Client: The target is a thioesterase domain-containing protein from Pseudomonadota, with this sequence: MSETSAPPTRVDLAELSAMFEAVPYAKFLGVRLELKGDELTAILPYKDELIGNPMLPALHGGVVGALMELTAVAQIFLAQGGKKVPKVIDISIDYLRSGRPVDTYARAHVTKLGRRIANVRVEAWQFDRADPIAALHGHFLIKSDEGAV

The starting minibinder is: GEEKKISVKAKGKKSSISVELIVEKLKDDKDGDPIYRVTLKVLFDGDDEDDEELIKAFLKKFRKAAEKAKDSDDLEEIMFVDQYLEFEGFLLR

In silico complex, binder last:
Amino acid sequence: MSETSAPPTRVDLAELSAMFEAVPYAKFLGVRLELKGDELTAILPYKDELIGNPMLPALHGGVVGALMELTAVAQIFLAQGGKKVPKVIDISIDYLRSGRPVDTYARAHVTKLGRRIANVRVEAWQFDRADPIAALHGHFLIKSDEGAV
Amino acid sequence: GEEKKISVKAKGKKSSISVELIVEKLKDDKDGDPIYRVTLKVLFDGDDEDDEELIKAFLKKFRKAAEKAKDSDDLEEIMFVDQYLEFEGFLLR
């Protein structure tokens, strides 16, 4: 891919996707990323292996949690220009309803990007973004080599 | 609502990892489906967040706690096992 003399320090979709390909669990889940303008959406395509409760059926709660964590990581990585993969410090997840056996979507919002810590919120939904199946709040460790302020 | 809490900590010479996992059953939604809140706090304290020996020691303790919870048919403890599997996957990447 040839780069033009566009703005310096940009992370494109291929770089984000390669980061996920390097994480075995993200590769197992099959999470895909869409970047339309500034808007990053993570997509968890449904597959049978993701079912945690076969009686309902319902998606494994940890799988929905992973989708949201990966979405947070991707959004923070994008926000800081792709320098270092963030590490989780703490997260709180509200599981608002059972995930049905269909595709799941997530978006994150970085509420603060500090020198060492990023604050982020994530929502996951299946049908209507206004009616999420889960929501995440979290803090992630970031490291600045150039003194980001 | 009902609440379950599990804490696991491992220490090395200059660093530590602690995890606090809280599973709380909130009220059912309007269709009678349960709503849960899972809080996972991961605290790395020290200089070496990539200390593989510390991470392995921590995961051994965390797995033991998850295996103890696995013998329960309590839904909150099943959620704990789910979160362990997820977290182990991220730490061992």

Consultant: All structures and binding outcomes here are computed, and none has been measured.

Client: What do the binder mutations T39N, E49I and L85E do in the first trial?

Consultant: Computed binding goes down sharply. The binder's T39, on its third strand, originally rests against the target's S92, while E49 in a loop and L85 on the second helix have no stable contacts. The variant has no reliable pose, so the cause is unclear.

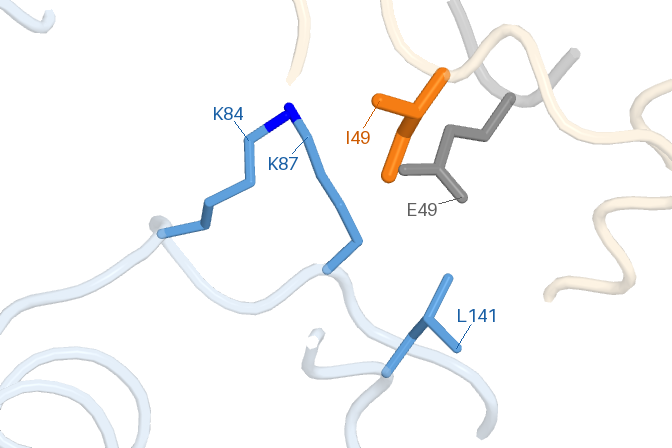
Close-up of E49I near the target's K84, K87 and L141, with the old side chain in gray, the new one in orange and target residues in blue. These views use one predicted model apiece and draw its polar contacts as dashes; the text follows the consensus of the predictions, so the two can differ.

Client: What about V38S with V42I?

Consultant: The pair ranks worse. Both valines lie on the third strand, which pairs with a target strand: V38 forms a backbone hydrogen bond with the target's I93 and touches its Y95, and V42 bonds likewise to I89 and touches V88. The mutant cannot be placed confidently, leaving its contacts unknown.

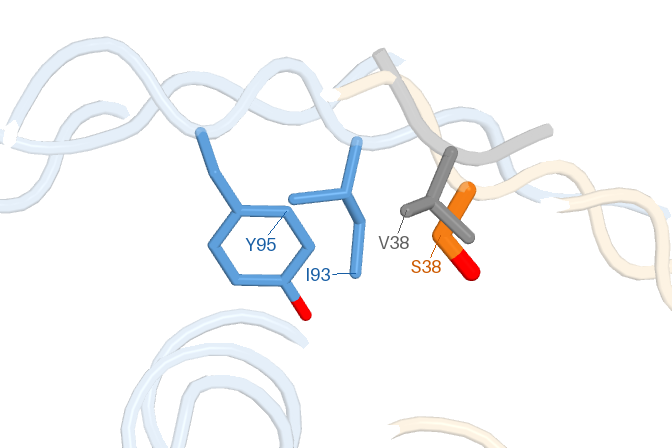
V38S beside the target's I93 and Y95.

Client: And T39V with E49R?

Consultant: Predicted affinity is lower, again without a dependable pose. Valine removes the threonine hydroxyl beside the target's S92, and arginine reverses a charge in the loop. Either could matter. The starting design remains the running best.

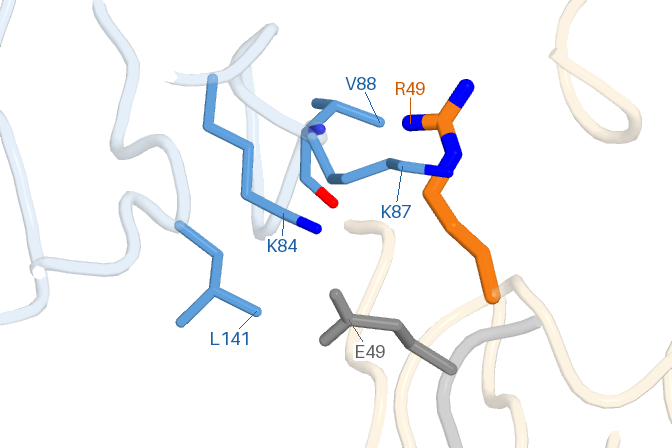
E49R, laid onto the earlier design's pose, near the target's K84, K87, V88 and L141.

Client: How does V38S fare alongside M79I?

Consultant: This ranks better and becomes the running best. The binder's S38 keeps the backbone bond to the target's I93, but neither it nor I79, on the second helix, retains the old contact with Y95. The pose shifts, and the binder's Y36 now leans on Y95, while its R37 stops packing against the target's D94. Smaller side chains may let the binder settle differently, though neither mutation can be credited alone.

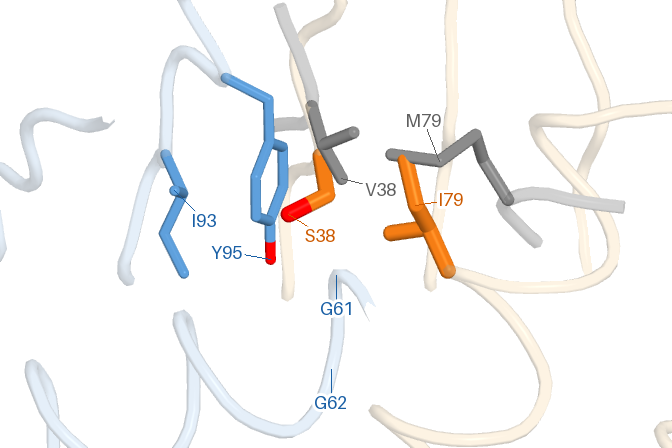
V38S and M79I with the target's G61, G62, I93 and Y95.

Client: What happens with I78Q and E86V on that helix?

Consultant: The modelled interaction gets stronger, and both are carried forward. The binder's E86 sat close to the target's E69, like charge against like, whereas V86 nestles against Y25, A66, E69 and L70. I78 only grazed the target's G61; Q78 hydrogen-bonds to the backbones of G52 and G61 and rests on H60. As the pose shifts, the binder's L75 and I79 reach G61, and its D82 bonds to Y25. Relief of repulsion and new polar bonds both plausibly help.

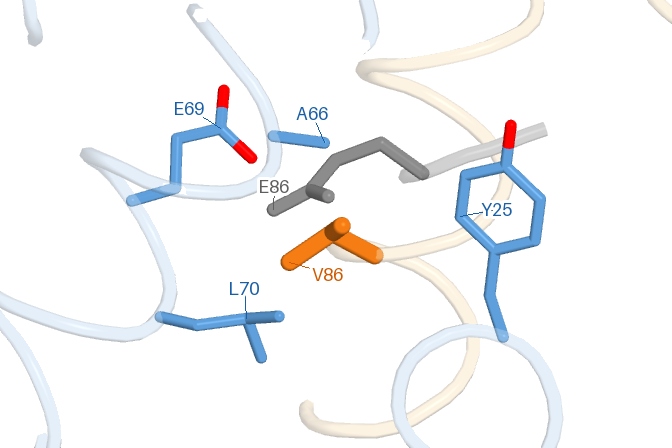
E86V among the target's Y25, A66, E69 and L70.

Client: What comes of P34D and R37H?

Consultant: The ranking is about the same, so neither is kept. Binder loop position 34 only brushes the target's Y95 and L96 either way. H37 trades arginine's salt bridge with the target's D94 for hydrogen bonds to D94 and the I93 backbone, and the binder's T39 settles against S92. It may be an even exchange.

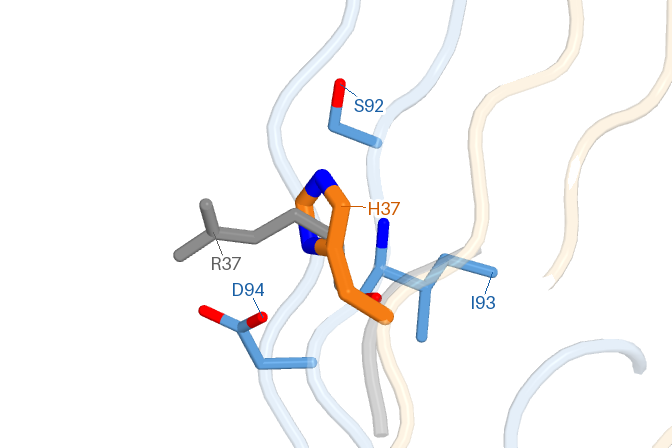
R37H beside the target's S92, I93 and D94.

Client: How about Y36V with T39L?

Consultant: They are predicted to diminish binding greatly, and no trustworthy pose emerges. The binder's Y36 supplied both a backbone bond and side-chain packing to the target's Y95, while T39 only skimmed I91 and S92. Losing the ring or adding bulk at 39 could disturb the strand pairing.

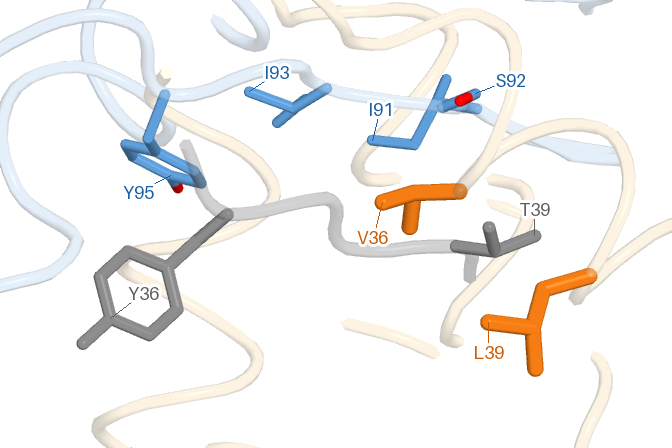
Y36V and T39L, laid onto the earlier design's pose, with the target's I91, S92, I93 and Y95.

Client: And Y36Q, L40H and L85Y together?

Consultant: Computed binding goes down. The binder's Q36 preserves both contacts with the target's Y95, and Y85 lies against Y25 as leucine did. H40 still bonds to and touches the target's I91 but loses leucine's contact with V88, and the binder's V86 comes away from L70. A polar ring may suit this greasy patch poorly, though that mutation isn't isolated.

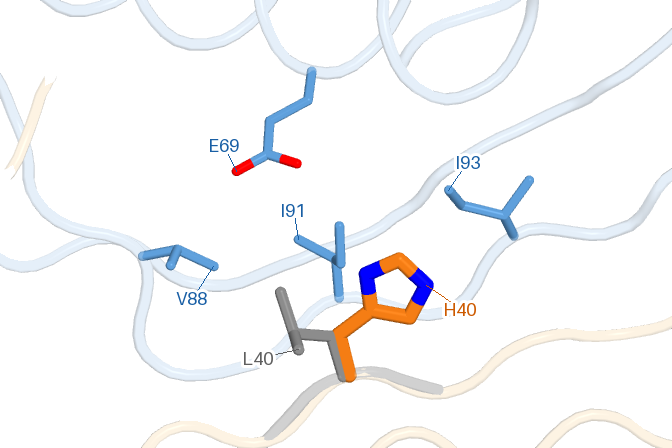
L40H near the target's E69, V88, I91 and I93.

Client: What is the result of S38I with F90V?

Consultant: Predicted affinity is far lower, with no credible pose. The binder's F90, on the second helix, covered the target's V23, L70, V73 and V85, a hydrophobic patch that valine is probably too short to fill. Isoleucine also adds bulk where S38 bonded to the target's I93, so the blame may be shared.

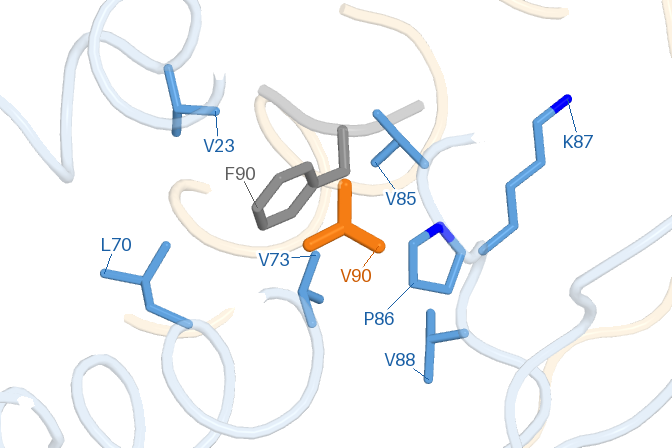
F90V, laid onto the earlier design's pose, with target residues including V23, L70, V73 and V85.

Client: What do K41A and E49Q do?

Consultant: Computed binding hardly moves, and the running best stands. Before and after, binder position 41 makes only glancing contact with the target's I89 and D90, as does 49 with K87 and L141. Neither charge seems to contribute much in this design.

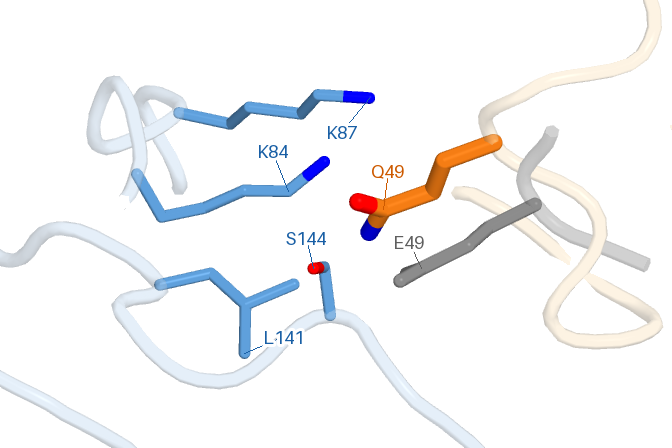
E49Q near the target's K84, K87, L141 and S144.

Client: And T39S with L91M?

Consultant: The design ranks about level, so these are left out. The binder's S39 skims the target's I91 and S92 just as threonine did, and M91, on the helix, gives up only a faint touch on K87. Serine keeps position 39 small and hydroxyl-bearing, which may be why it is tolerated.

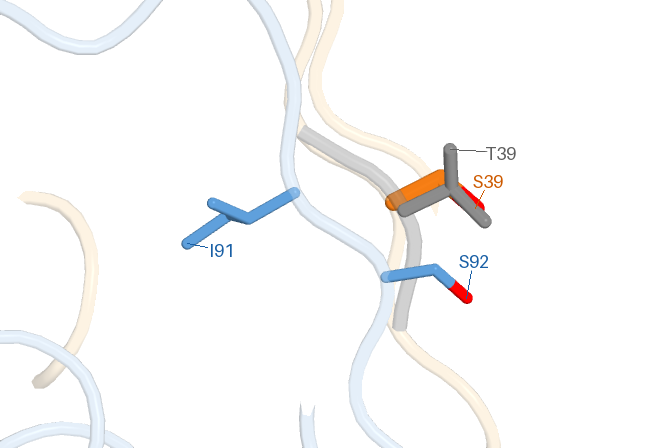
T39S beside the target's I91 and S92.

Client: How do D82I, Q83K and L85V fare?

Consultant: The modelled interaction gets weaker. The binder's D82 hydrogen-bonded to the target's Y25 and H60 and to the backbones of G62 and V63; isoleucine merely rests on Y25 and G62. V85 still touches Y25, but the binder's I79 leaves G61 and its V86 leaves L70. K83 gains a salt bridge with the target's E69, and the binder's V42 gains contact with I89, apparently too little to offset the losses.

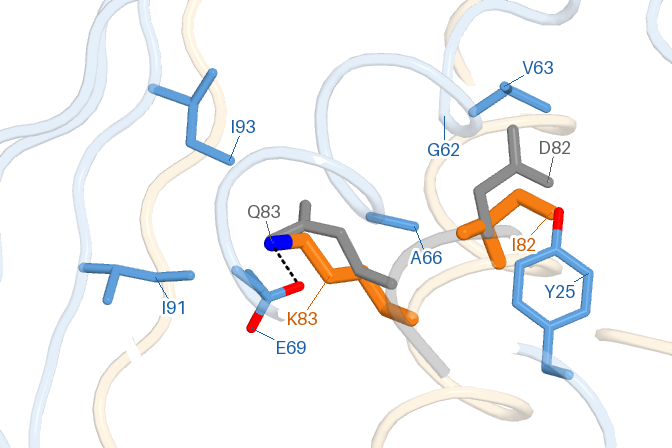
D82I and Q83K with target residues including Y25, G62, V63 and E69.

Client: What about D29N, D82S and R93Q?

Consultant: These are predicted to boost binding, and all join the running best. The binder's S82 makes fewer bonds than aspartate but keeps those to the target's Y25 and G62 backbone, which isoleucine could not. In the binder's loops, N29 bonds to the target's L96 backbone where D29 had no stable contact, D31 gains a salt bridge with R97, and Q93 loosens arginine's contact with A22. The gain could come from the loop or the helix.

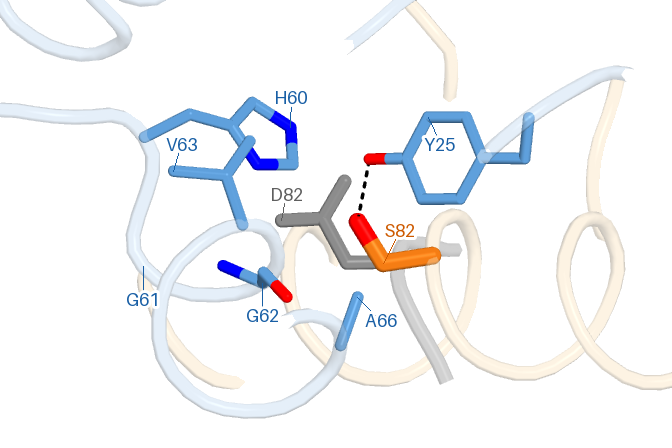
D82S among target residues including Y25, H60, G62 and V63.

Client: What follows from I35M, F44Y and Q78N?

Consultant: Predicted affinity is higher, and all three are kept. On the strand, the binder's F44 had no lasting contact, but Y44 lies against the target's K87 and V88 and bonds to the V88 backbone, presumably through its hydroxyl. N78 swaps glutamine's bonds to G52 and G61 for bonds to H60 and the G62 backbone. M35 rests on the target's L96 as isoleucine did. The binder's D33 also gains a salt bridge with R97, and its E49 a backbone bond with K87, so the benefit may be spread out.

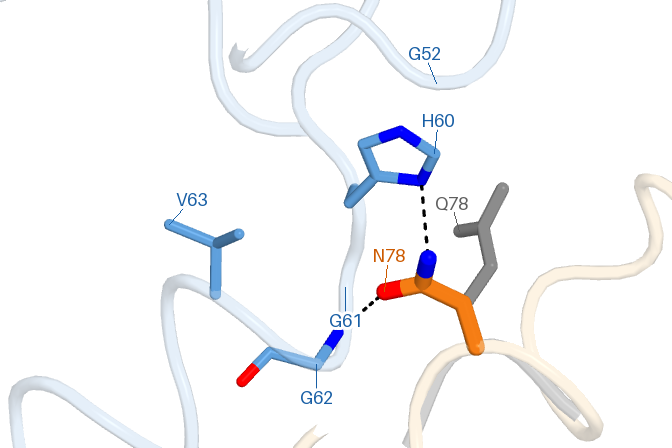
Q78N beside the target's G52, H60, G61, G62 and V63.

Client: And D47K with L85E?

Consultant: Computed binding is essentially unchanged, and neither is adopted. Binder loop position 47 has no stable contact with either charge, and E85 touches the target's Y25 as leucine did. The binder loses E49's backbone bond to K87, N78's bond to H60 and V86's contact with Y25, at little apparent cost.

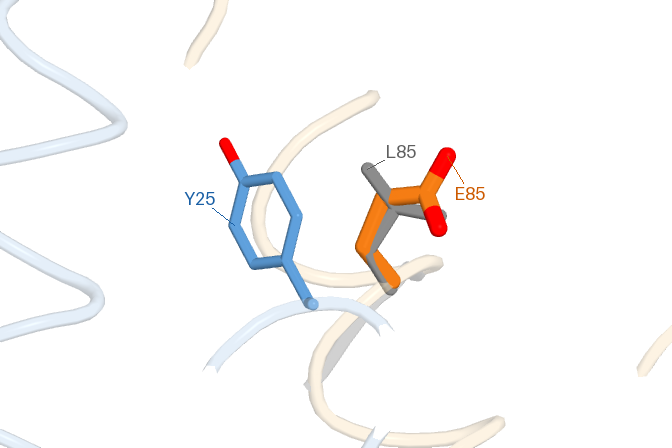
L85E beside the target's Y25.

Client: What do V42I, E49I and L85E do?

Consultant: The ranking stays about where it was, so the running best holds. The binder's I42 keeps the backbone bond to the target's I89, and E85 stays on Y25, though V86 slips off it. I49 forfeits glutamate's salt bridges with the target's K84 and K87, its backbone bond and its contact with S144. The contacts don't explain why this costs so little. All three mutations appeared in early losing trials, so their effects may depend on the surrounding design.

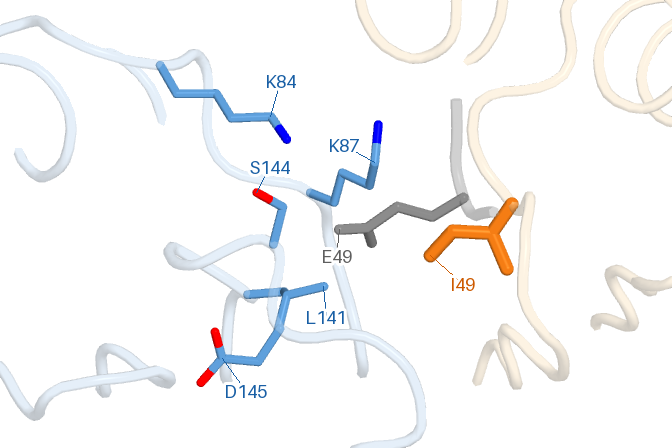
E49I near the target's K84, K87, L141, S144 and D145.

Client: Which design is best overall?

Consultant: The one carrying D29N, I35M, V38S, F44Y, Q78N (originally I78), M79I, D82S, E86V and R93Q. It ranks far better than the start, with a confidently predicted interface. Its sequence is: GEEKKISVKAKGKKSSISVELIVEKLKDNKDGDPMYRSTLKVLYDGDDEDDEELIKAFLKKFRKAAEKAKDSDDLEENIFVSQYLVFEGFLLQ

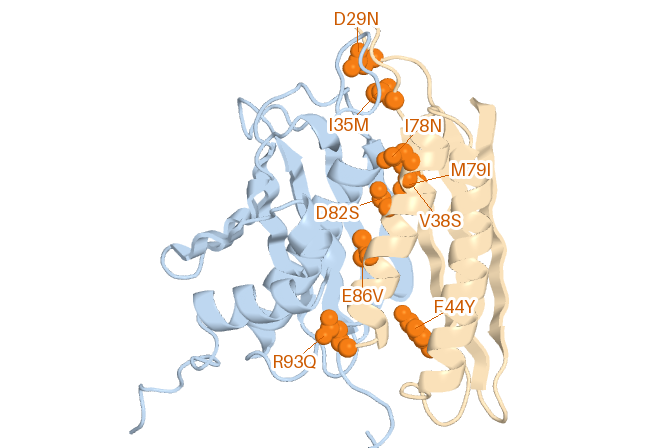
The final complex, with the target in pale blue, the binder in pale orange and side chains that differ from the start as orange spheres.

Client: So what does this target want from a binder?

Consultant: The predictions favor a strand and a helix working together. Binder positions 36, 38, 40 and 42 pair through their backbones with the target's Y95, I93, I91 and I89. The favored side chains are tyrosine at 36 and 44, serine at 38, threonine or serine at 39, and leucine at 40. Nearby, the binder's N29 bonds to the target's L96, and its D31 and D33 complement R97.

On the helix, the models prefer an amide at 78 and a small hydrogen-bonding residue at 82, facing the target's H60, G62 and Y25. They favor valine at 86 and a large hydrophobic ring at 90 for the patch around the target's L70. Binder positions 41, 47 and 91 look permissive, as do 49 and 85 in the best design.

Avoid a negative charge at 86, beside the target's E69. Also be wary of bulk at 38 or 39, histidine at 40, a greasy residue at 82, and valine at 36 or 90, though each of these ranked worse only in combination with other mutations.